Scientist: The target is a YlxR domain-containing protein from Actinomycetota: MPIRTCVGCRERLEQAELVRIRATPDGLARGQGPGRGAYVCPDRVCLDAAIARKAIGRALRTAADADDLARLHSLWPLQPDARARQQK

The starting antibody Fv, numbered sequentially along each chain, is: VH: QVQLVQSGAEVKKPGASVKVSCKASGYNLEDYFTEWVRQAPRQGLEWMGEILPSINYIRLNQKFKDRVTMTRDTSTSTVYMELSSLRSEDTAVYYCAREDDGIQMAYWGQGTLVTVSS VL: DIVMTQTPLSLSVTPGQPASISCRSSQSLVADNGLNELYWYLHKPGQPPQLLIYEASKRASGVPDRFSGSGSGTDFTLKISRVEAEDVGVYYCMQGIQLPTTFGGGTKVEIK

This is the structural model for those sequences.
Amino acid sequence: MPIRTCVGCRERLEQAELVRIRATPDGLARGQGPGRGAYVCPDRVCLDAAIARKAIGRALRTAADADDLARLHSLWPLQPDARARQQK
Amino acid sequence: QVQLVQSGAEVKKPGASVKVSCKASGYNLEDYFTEWVRQAPRQGLEWMGEILPSINYIRLNQKFKDRVTMTRDTSTSTVYMELSSLRSEDTAVYYCAREDDGIQMAYWGQGTLVTVSS
Amino acid sequence: DIVMTQTPLSLSVTPGQPASISCRSSQSLVADNGLNELYWYLHKPGQPPQLLIYEASKRASGVPDRFSGSGSGTDFTLKISRVEAEDVGVYYCMQGIQLPTTFGGGTKVEIK
């Protein structure tokens, strides 16, 4: 399992312990996919830290749209898919 | 203009504490990490930790975790670093510095000399 | 902790001549996005440290173009194409890839 750095807290963790953010034509999304990933702990404090240091856009080498970041923040750490809802 | 102004030099005895202030001007203290670095005489630079004031998010070098407290007062645009249980090897110049959008220690305070002697 | 090793410990340079400083890290400084999290700072006498280079090769604002950084992974170099009197001081490399952030031991540059 690859080791990645949380861009918020700068801890190195196995990728399975982190939430992957990626850029898509429709904005920022979570999960697997082509291109670079930005990795953040499943903790809103780490997402807040990453946003404050503008680390998500830097990690992706692209602009991180403020509305996309707000949407990710509002749902964090939950991924909006059927599996997460079914387990609750 | 981004500016960080630190409190003045201090002389302390072993076992005491020191609290160094770092006042920010030219920017909103809430929005940026402030980092603390020290340099003992004839030695290199040593990172002590960082604080993001808006959410009181603090990360410390484990070497200092038991002895360092970082706080903020956003009404005065000031962060503080307090080092307790002082030893002679804590004699150093203490600097605060600001991160600039992921670029670490881009702006520096003038430094605060802390001397610990019997 | 990532150990940063600088060589040489000191340089004595004739004005106008080039200088080269080496920094080696105990672990790769390549971030997940492919950029190197390697910084160079200059600590001039009587002043706080100042940022010279970030991301291994990018000059900070106001830094003269006689300063250049290069390298990748674990081996990095700071070059000064023509040393001037104002360049005297101690140069430090620093890694920003993981906490605690750590510095090299420093390289003192003097004019002879």
């Amino acid at each position: 399992m690859p080791i990645r750095t949380c861009v918020g807290c700068r801890e190195r963790l196995e990728q399975a312990e982190l939430v992957r953010i990626r850029a898509t034509p429709d904005g920022l999304a979570r999960g697997q996919g082509p291109g670079r990933g930005a990795y953040v702990c499943p903790d809103r404090v780490c997402l807040d830290a990453a946003i404050a240091r503008k680390a998500i856009g830097r990690a992706l080498r692209t602009a991180a749209d403020a509305d996309d970041l707000a949407r990710l923040h509002s749902l964090w750490p939950l991924q909006p898919d059927a599996r997460a809802r079914q387990q609750k | 203009q981004v500016q960080l102004v630190q409190s003045g030099a201090e002389v302390k005895k072993p076992g005491a504490s020191v609290k160094v202030s770092c006042k920010a001007s030219g920017y909103n203290l809430e929005d940026y990490f402030t980092e603390w670095v020290r340099q003992a005489p004839r030695q290199g630079l040593e990172w002590m930790g960082e604080i993001l004031p808006s959410i009181n998010y603090i990360r410390l070098n484990q070497k200092f975790k038991d002895r360092v407290t970082m706080t903020r007062d956003t009404s005065t645009s000031t962060v503080y670093m307090e080092l307790s249980s002082l030893r002679s090897e804590d004699t150093a110049v203490y600097y605060c510095a600001r991160e600039d959008d992921g670029i670490q220690m881009a702006y520096w305070g003038q430094g605060t000399l802390v001397t610990v002697s019997s | 902790d990532i150990v940063m090793t600088q060589t040489p410990l000191s340089l004595s340079v004739t004005p106008g001549q080039p200088a080269s400083i080496s920094c080696r890290s105990s672990q790769s400084l390549v971030a997940d996005n492919g950029l190197n999290e390697l910084y160079w700072y200059l600590h001039k006498p009587g002043q706080p440290p100042q940022l010279l280079i970030y991301e291994a090769s990018k000059r900070a604002s106001g830094v003269p173009d006689r300063f250049s950084g290069s390298g990748s992974g674990t081996d990095f170099t700071l070059k000064i194409s023509r040393v001037e009197a104002e360049d005297v001081g101690v140069y430090y490399c620093m890694q920003g890839i993981q906490l605690p952030t750590t510095f090299g031991g420093g390289t003192k540059v003097e004019i002879k």

Colleague: All structures and effects on binding here are computed predictions, not laboratory measurements.

Scientist: What does VH L29I/VL E37D do? VH L29 has no stable target contact, while VL E37 forms a salt bridge with target R58.

Colleague: Predicted affinity falls. VH I29 also makes no lasting contact, and VL D37 only grazes R58. The shorter acid probably reaches the arginine poorly, though the VH mutation may contribute.

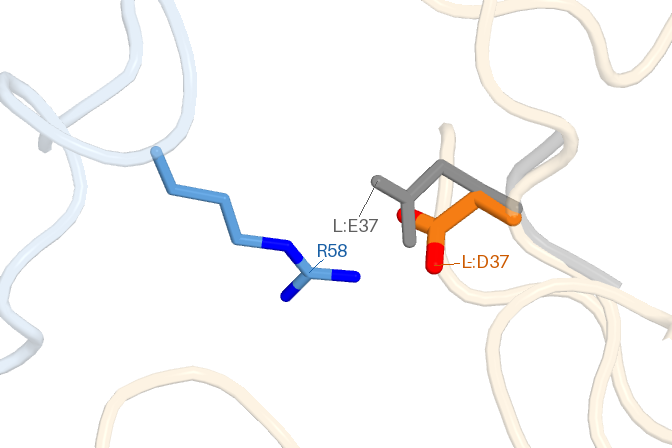
VL E37D beside target R58, with the old side chain gray, the new one orange and the target blue. Here and below, any dashes link polar atoms that lie close in one sampled model; the text goes by what most predictions agree on, which may be fewer bonds.

Scientist: And VL D32W? The aspartate rests against target R4 and hydrogen-bonds to the backbone of target T5.

Colleague: Predicted affinity falls sharply, and the complex has no reliable arrangement. Tryptophan may be too bulky for this polar spot.

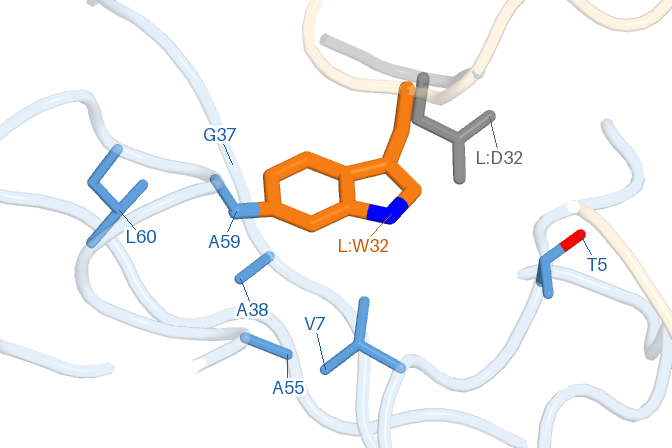
VL D32W with target T5, V7, A59 and L60.

Scientist: VH E50 pairs with target R53, and VH Y57 lies against target C9, V45 and A49. What about VH E50Q/Y57L?

Colleague: There is a large fall in predicted affinity, with no dependable pose. Losing either the negative charge or the broad aromatic surface could be responsible.

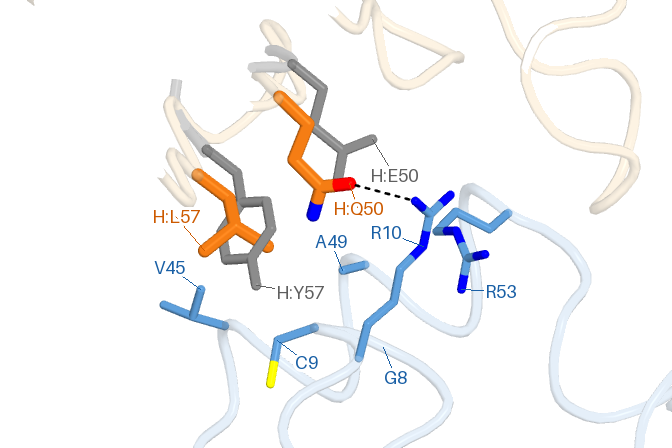
VH E50Q/Y57L with target C9, V45, A49 and R53.

Scientist: How does VH F33L/VL L35F fare? The phenylalanine touches target A49 and R53, and the original leucine touches target R61.

Colleague: Predicted affinity falls far below the parent's. The new side chains cannot be placed with confidence, so contacts don't reveal which mutation matters.

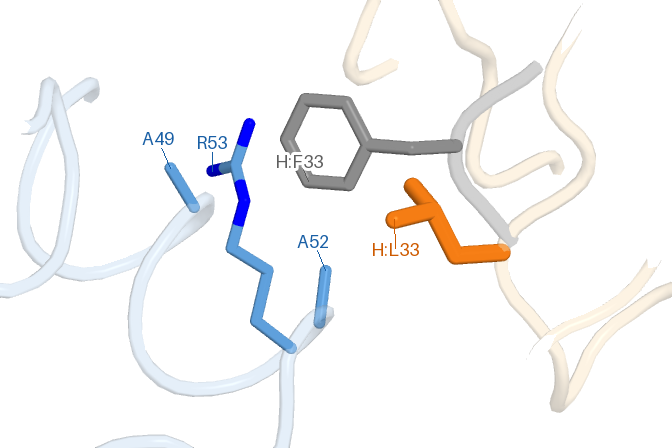
VH F33L beside target A49, A52 and R53.

Scientist: VL N33 hydrogen-bonds to the backbone of target R58, touches target A59 and bonds to target R61 through its own backbone. What about VL N33D/E37D, which also changes R58's salt-bridge partner?

Colleague: Predicted affinity falls steeply, and the binding geometry is uncertain. Aspartate cannot donate a hydrogen bond as asparagine's amide does, which may compound the shorter reach at VL 37.

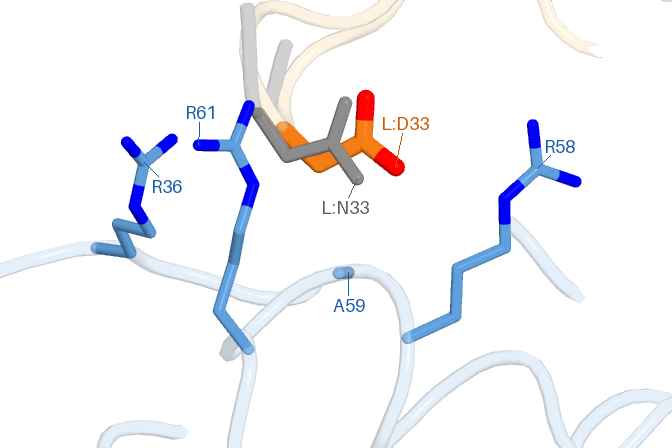
VL N33D with target R36, R58, A59 and R61.

Scientist: VH I55V/VL N33F changes that same asparagine, plus an isoleucine resting on target D48. What happens?

Colleague: Predicted affinity falls a long way, and no convincing pose emerges. Phenylalanine adds bulk and lacks the amide, a plausible cause, but the mutations aren't separated here.

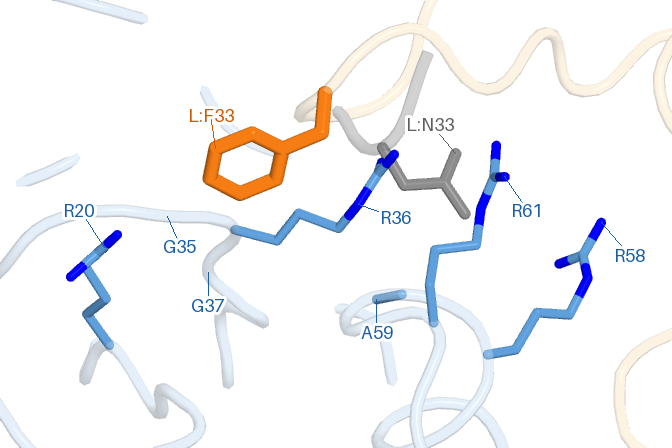
VL N33F among target R36, R58, A59 and R61.

Scientist: VH E99 forms salt bridges with target R10 and R53. What about VH E99T/VL N33D, again replacing the asparagine by target R58?

Colleague: Predicted affinity is about unchanged, so the parent stays. VH T99 has no stable contact, while VL D33 touches target A59 and bonds through its backbone to target R36 and R61. VH D101 loses its salt bridge to target K54, and VH Q104 its bond to R10. Apparently VH E99's bridges are dispensable.

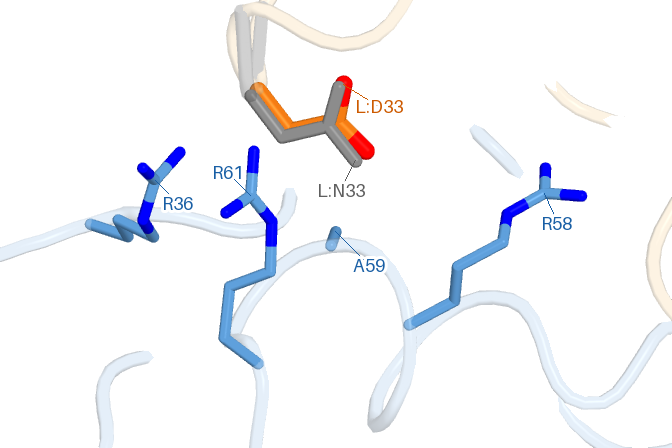
VL N33D near target R36, R58, A59 and R61.

Scientist: What does VL E37Y do in place of the glutamate paired with target R58?

Colleague: It leaves predicted affinity about level and isn't kept. Tyrosine lies against R58, and that contact may make up for the lost salt bridge. Given the aspartate result, reach may matter more than charge here.

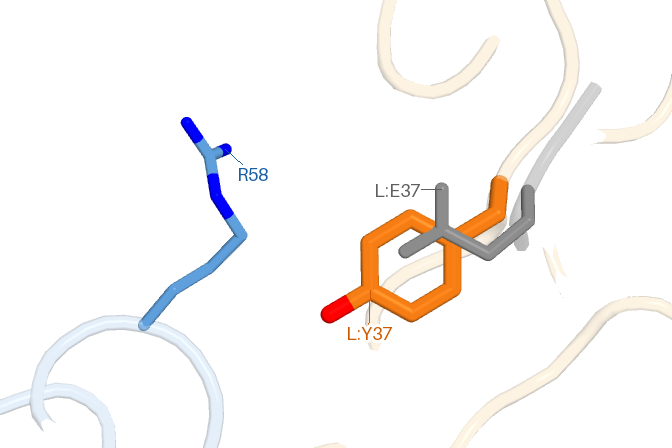
VL E37Y beside target R58.

Scientist: And VH E50D alone, shortening the acid that pairs with target R53?

Colleague: Predicted affinity falls heavily, leaving no trustworthy pose. Since the charge is preserved, glutamate's extra methylene is probably needed to position the carboxylate.

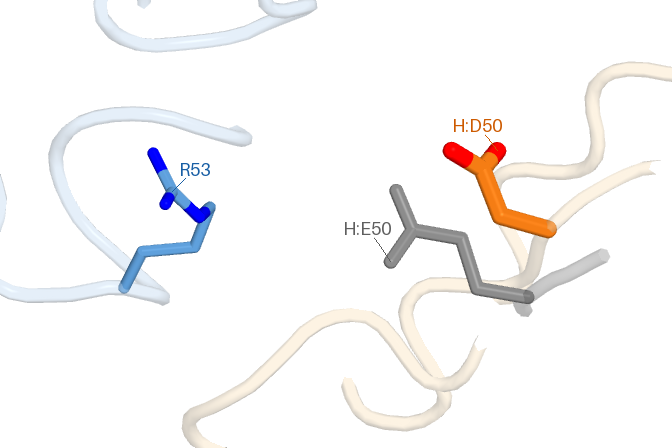
VH E50D beside target R53.

Scientist: What about VH E99T/VL L35I? These replace the acid bridging target R10 and R53, and the leucine against target R61.

Colleague: Predicted affinity rises, and this design becomes the parent. VH T99 makes no lasting contact, and VL I35 only brushes target R58 and R61. VH I103 now meets R10, while VH Q104 loses its bond there. These contacts don't clearly explain the gain, and neither mutation can take sole credit.

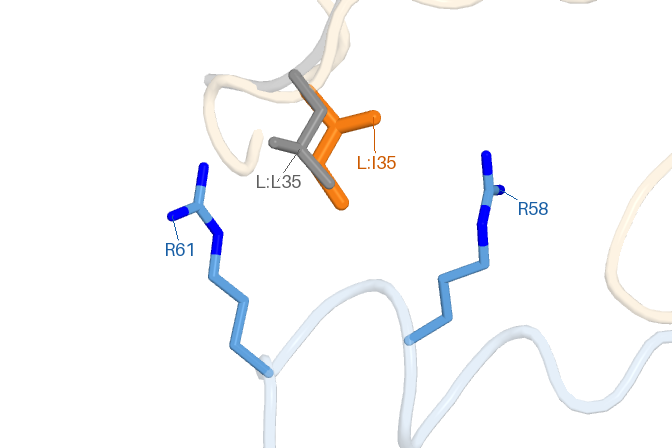
VL L35I with target R58 and R61.

Scientist: In this parent, VL N33 bonds to the backbones of target R58 and A59, and through its own backbone to target R61. What does VL N33D do alone?

Colleague: It brings a steep fall in predicted affinity. Aspartate still touches A59, but the hydrogen bonds disappear, suggesting that the target backbone needs a donor here. The mutation is tolerated alongside VH E99T when VL 35 is leucine, so its cost seems to depend on the surrounding loop.

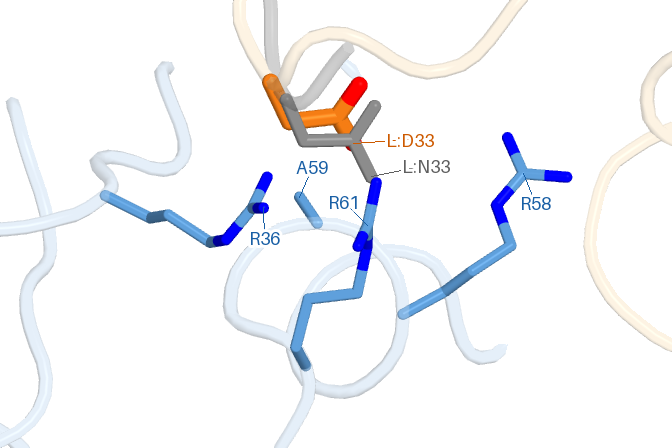
VL N33D alongside target R36, R58, A59 and R61.

Scientist: VL L99 rests against target R10. How about VL L99S?

Colleague: Predicted affinity rises, and the mutation is carried forward. Serine still touches R10 and adds a backbone-to-backbone hydrogen bond with it, while VL Q98 gains contact with target R12. The smaller side chain may let the loop settle closer, although VH R59 loses its bond to the backbone of target C9.

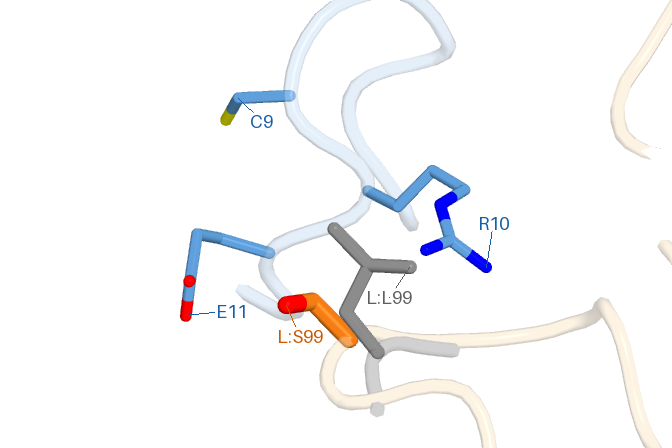
VL L99S with target C9, R10 and E11.

Scientist: What about VH F33I/I55V? The phenylalanine sits on target A49 and R53, and the original isoleucine on target V45 and D48.

Colleague: With this pair predicted affinity rises, giving a new parent. Both smaller residues keep those partners. VH Y57 gains a hydrogen bond to R53, VH L52 reaches D48 and VH Q104 bonds to target R10 again, though VH R59 loses its salt bridge with target E11. Together the mutations may improve the fit against the target helix.

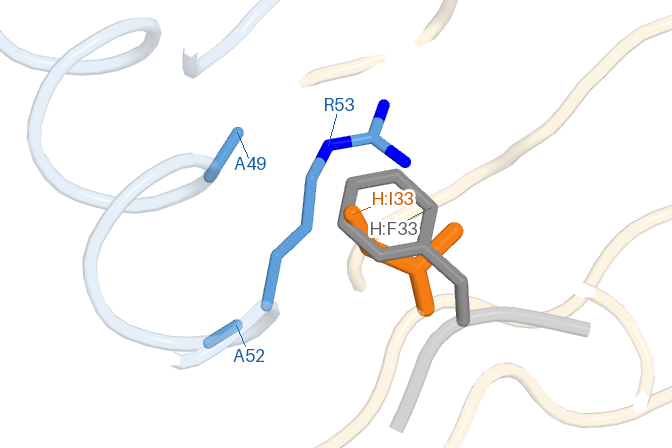
VH F33I with target A49, A52 and R53.

Scientist: And VH I33E, putting an acid where isoleucine touches target A49 and R53?

Colleague: Predicted affinity falls sharply. Glutamate forms a salt bridge with R53 but gives up A49, and VH V55 loses contact with target V45. The ion pair probably cannot repay the cost of placing a charge on this nonpolar patch.

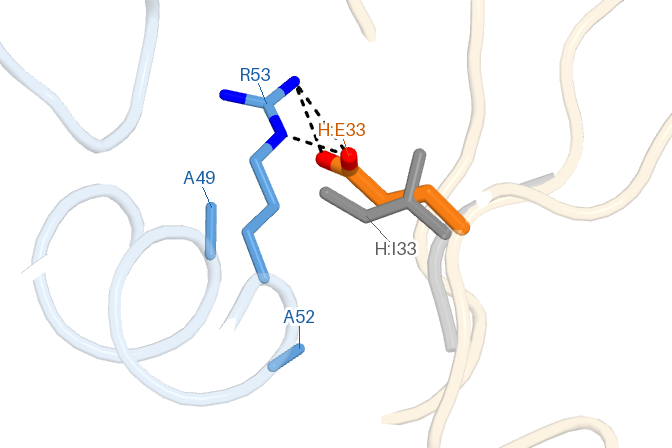
VH I33E near target A49, A52 and R53.

Scientist: What does VH I33L do at that same contact with target A49 and R53?

Colleague: Predicted affinity hardly moves, and isoleucine stays. Leucine touches only R53, so losing A49 alone seems not to explain the glutamate result. This also casts suspicion on VL L35F in the earlier pairing with VH F33L, though the parent differs.

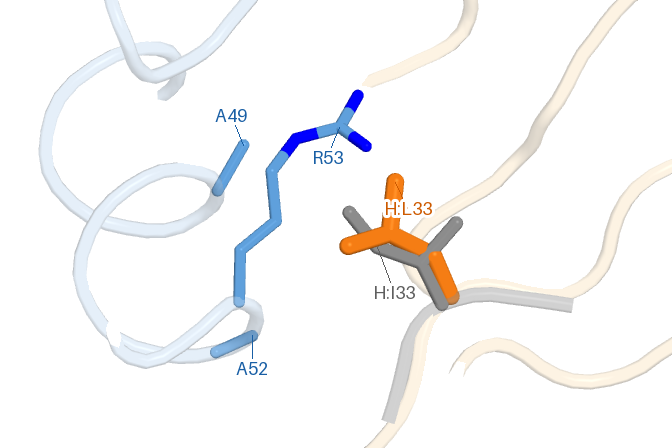
VH I33L beside target A49, A52 and R53.

Scientist: VH R59 now touches target C9, and VL G34 grazes target R61. What about VH R59L/VL G34L?

Colleague: There is no real change in predicted affinity, and neither is kept. VH L59 still meets C9, and VL L34 only skims R61. The arginine's charge seems unnecessary in this parent.

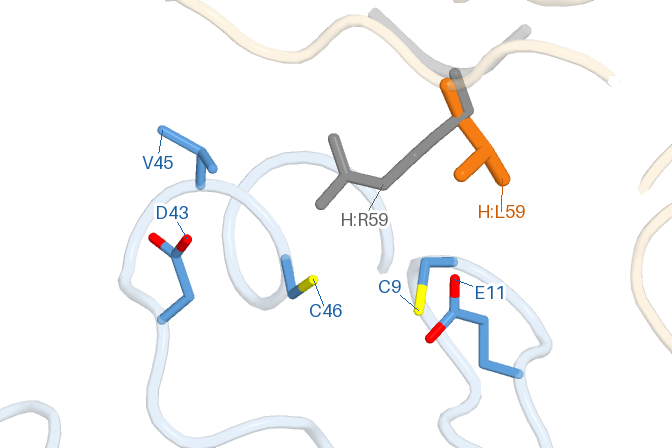
VH R59L with target C9, E11 and V45.

Scientist: How does VH D31L/E50D fare? VH D31 scarcely reaches target A52, while VH E50 now bridges target R10 and R53.

Colleague: Predicted affinity falls greatly, and the pose is unresolved. VH E50D is the likely cause, since it does similar damage alone in the starting design.

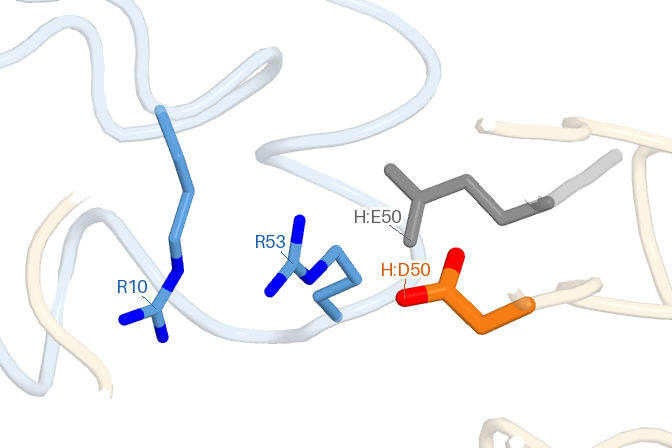
VH E50D with target R10 and R53.

Scientist: And VL D32S? In this parent the aspartate forms a salt bridge with target R4.

Colleague: Predicted affinity holds about steady, and the parent is retained. Serine loses that bridge and lightly touches target R36 and G37. Set beside the tryptophan result, this suggests that small size matters more than charge.

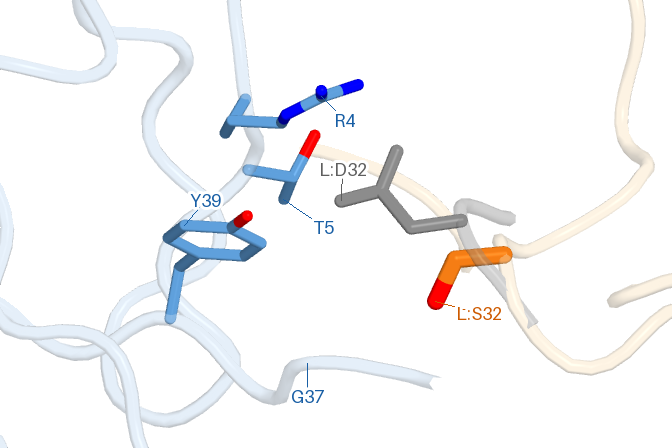
VL D32S with target R4, T5, G37 and Y39.

Scientist: Which design comes out best overall?

Colleague: The one carrying VH F33I/I55V/E99T and VL L35I/L99S, with a confidently modelled interface and predicted affinity far above the start: VH: QVQLVQSGAEVKKPGASVKVSCKASGYNLEDYITEWVRQAPRQGLEWMGEILPSVNYIRLNQKFKDRVTMTRDTSTSTVYMELSSLRSEDTAVYYCARTDDGIQMAYWGQGTLVTVSS VL: DIVMTQTPLSLSVTPGQPASISCRSSQSLVADNGINELYWYLHKPGQPPQLLIYEASKRASGVPDRFSGSGSGTDFTLKISRVEAEDVGVYYCMQGIQSPTTFGGGTKVEIK

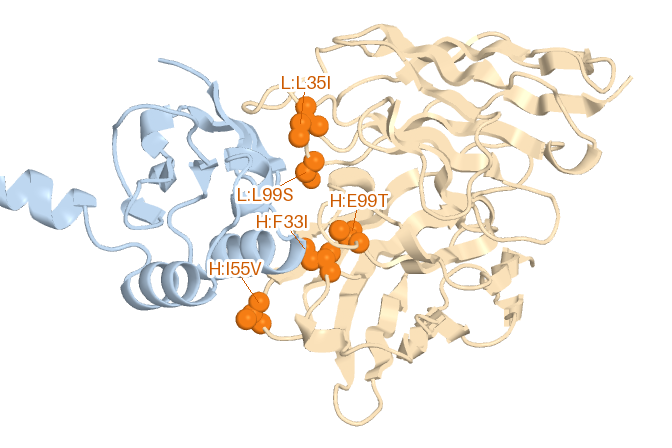
The whole final complex, with the target pale blue, the binder pale orange and the mutated side chains as orange spheres.

Scientist: So what does this target want from a binder?

Colleague: The predictions favor well-placed acids against its basic surface. Chief among them is VH E50, reaching target R10 and R53. VH D101 pairs with target K54, and VL E37 and E55 with target R58, although tyrosine also serves at VL 37.

Along the target helix from V45 to R53, they favor moderately sized nonpolar side chains: isoleucine or leucine at VH 33, with VH L52 and V55 beside the aromatic VH Y57. They also favor hydrogen bonds to the target backbone, from asparagine at VL 33 and from the main chain of a small serine at VL 99.

They argue against shortening VH E50, putting a bulky ring at VL 32, and possibly rings at VL 33 or 35. Nor does a nearby arginine justify an acid: glutamate at VH 33 carries a large predicted cost, as aspartate at VL 33 usually does.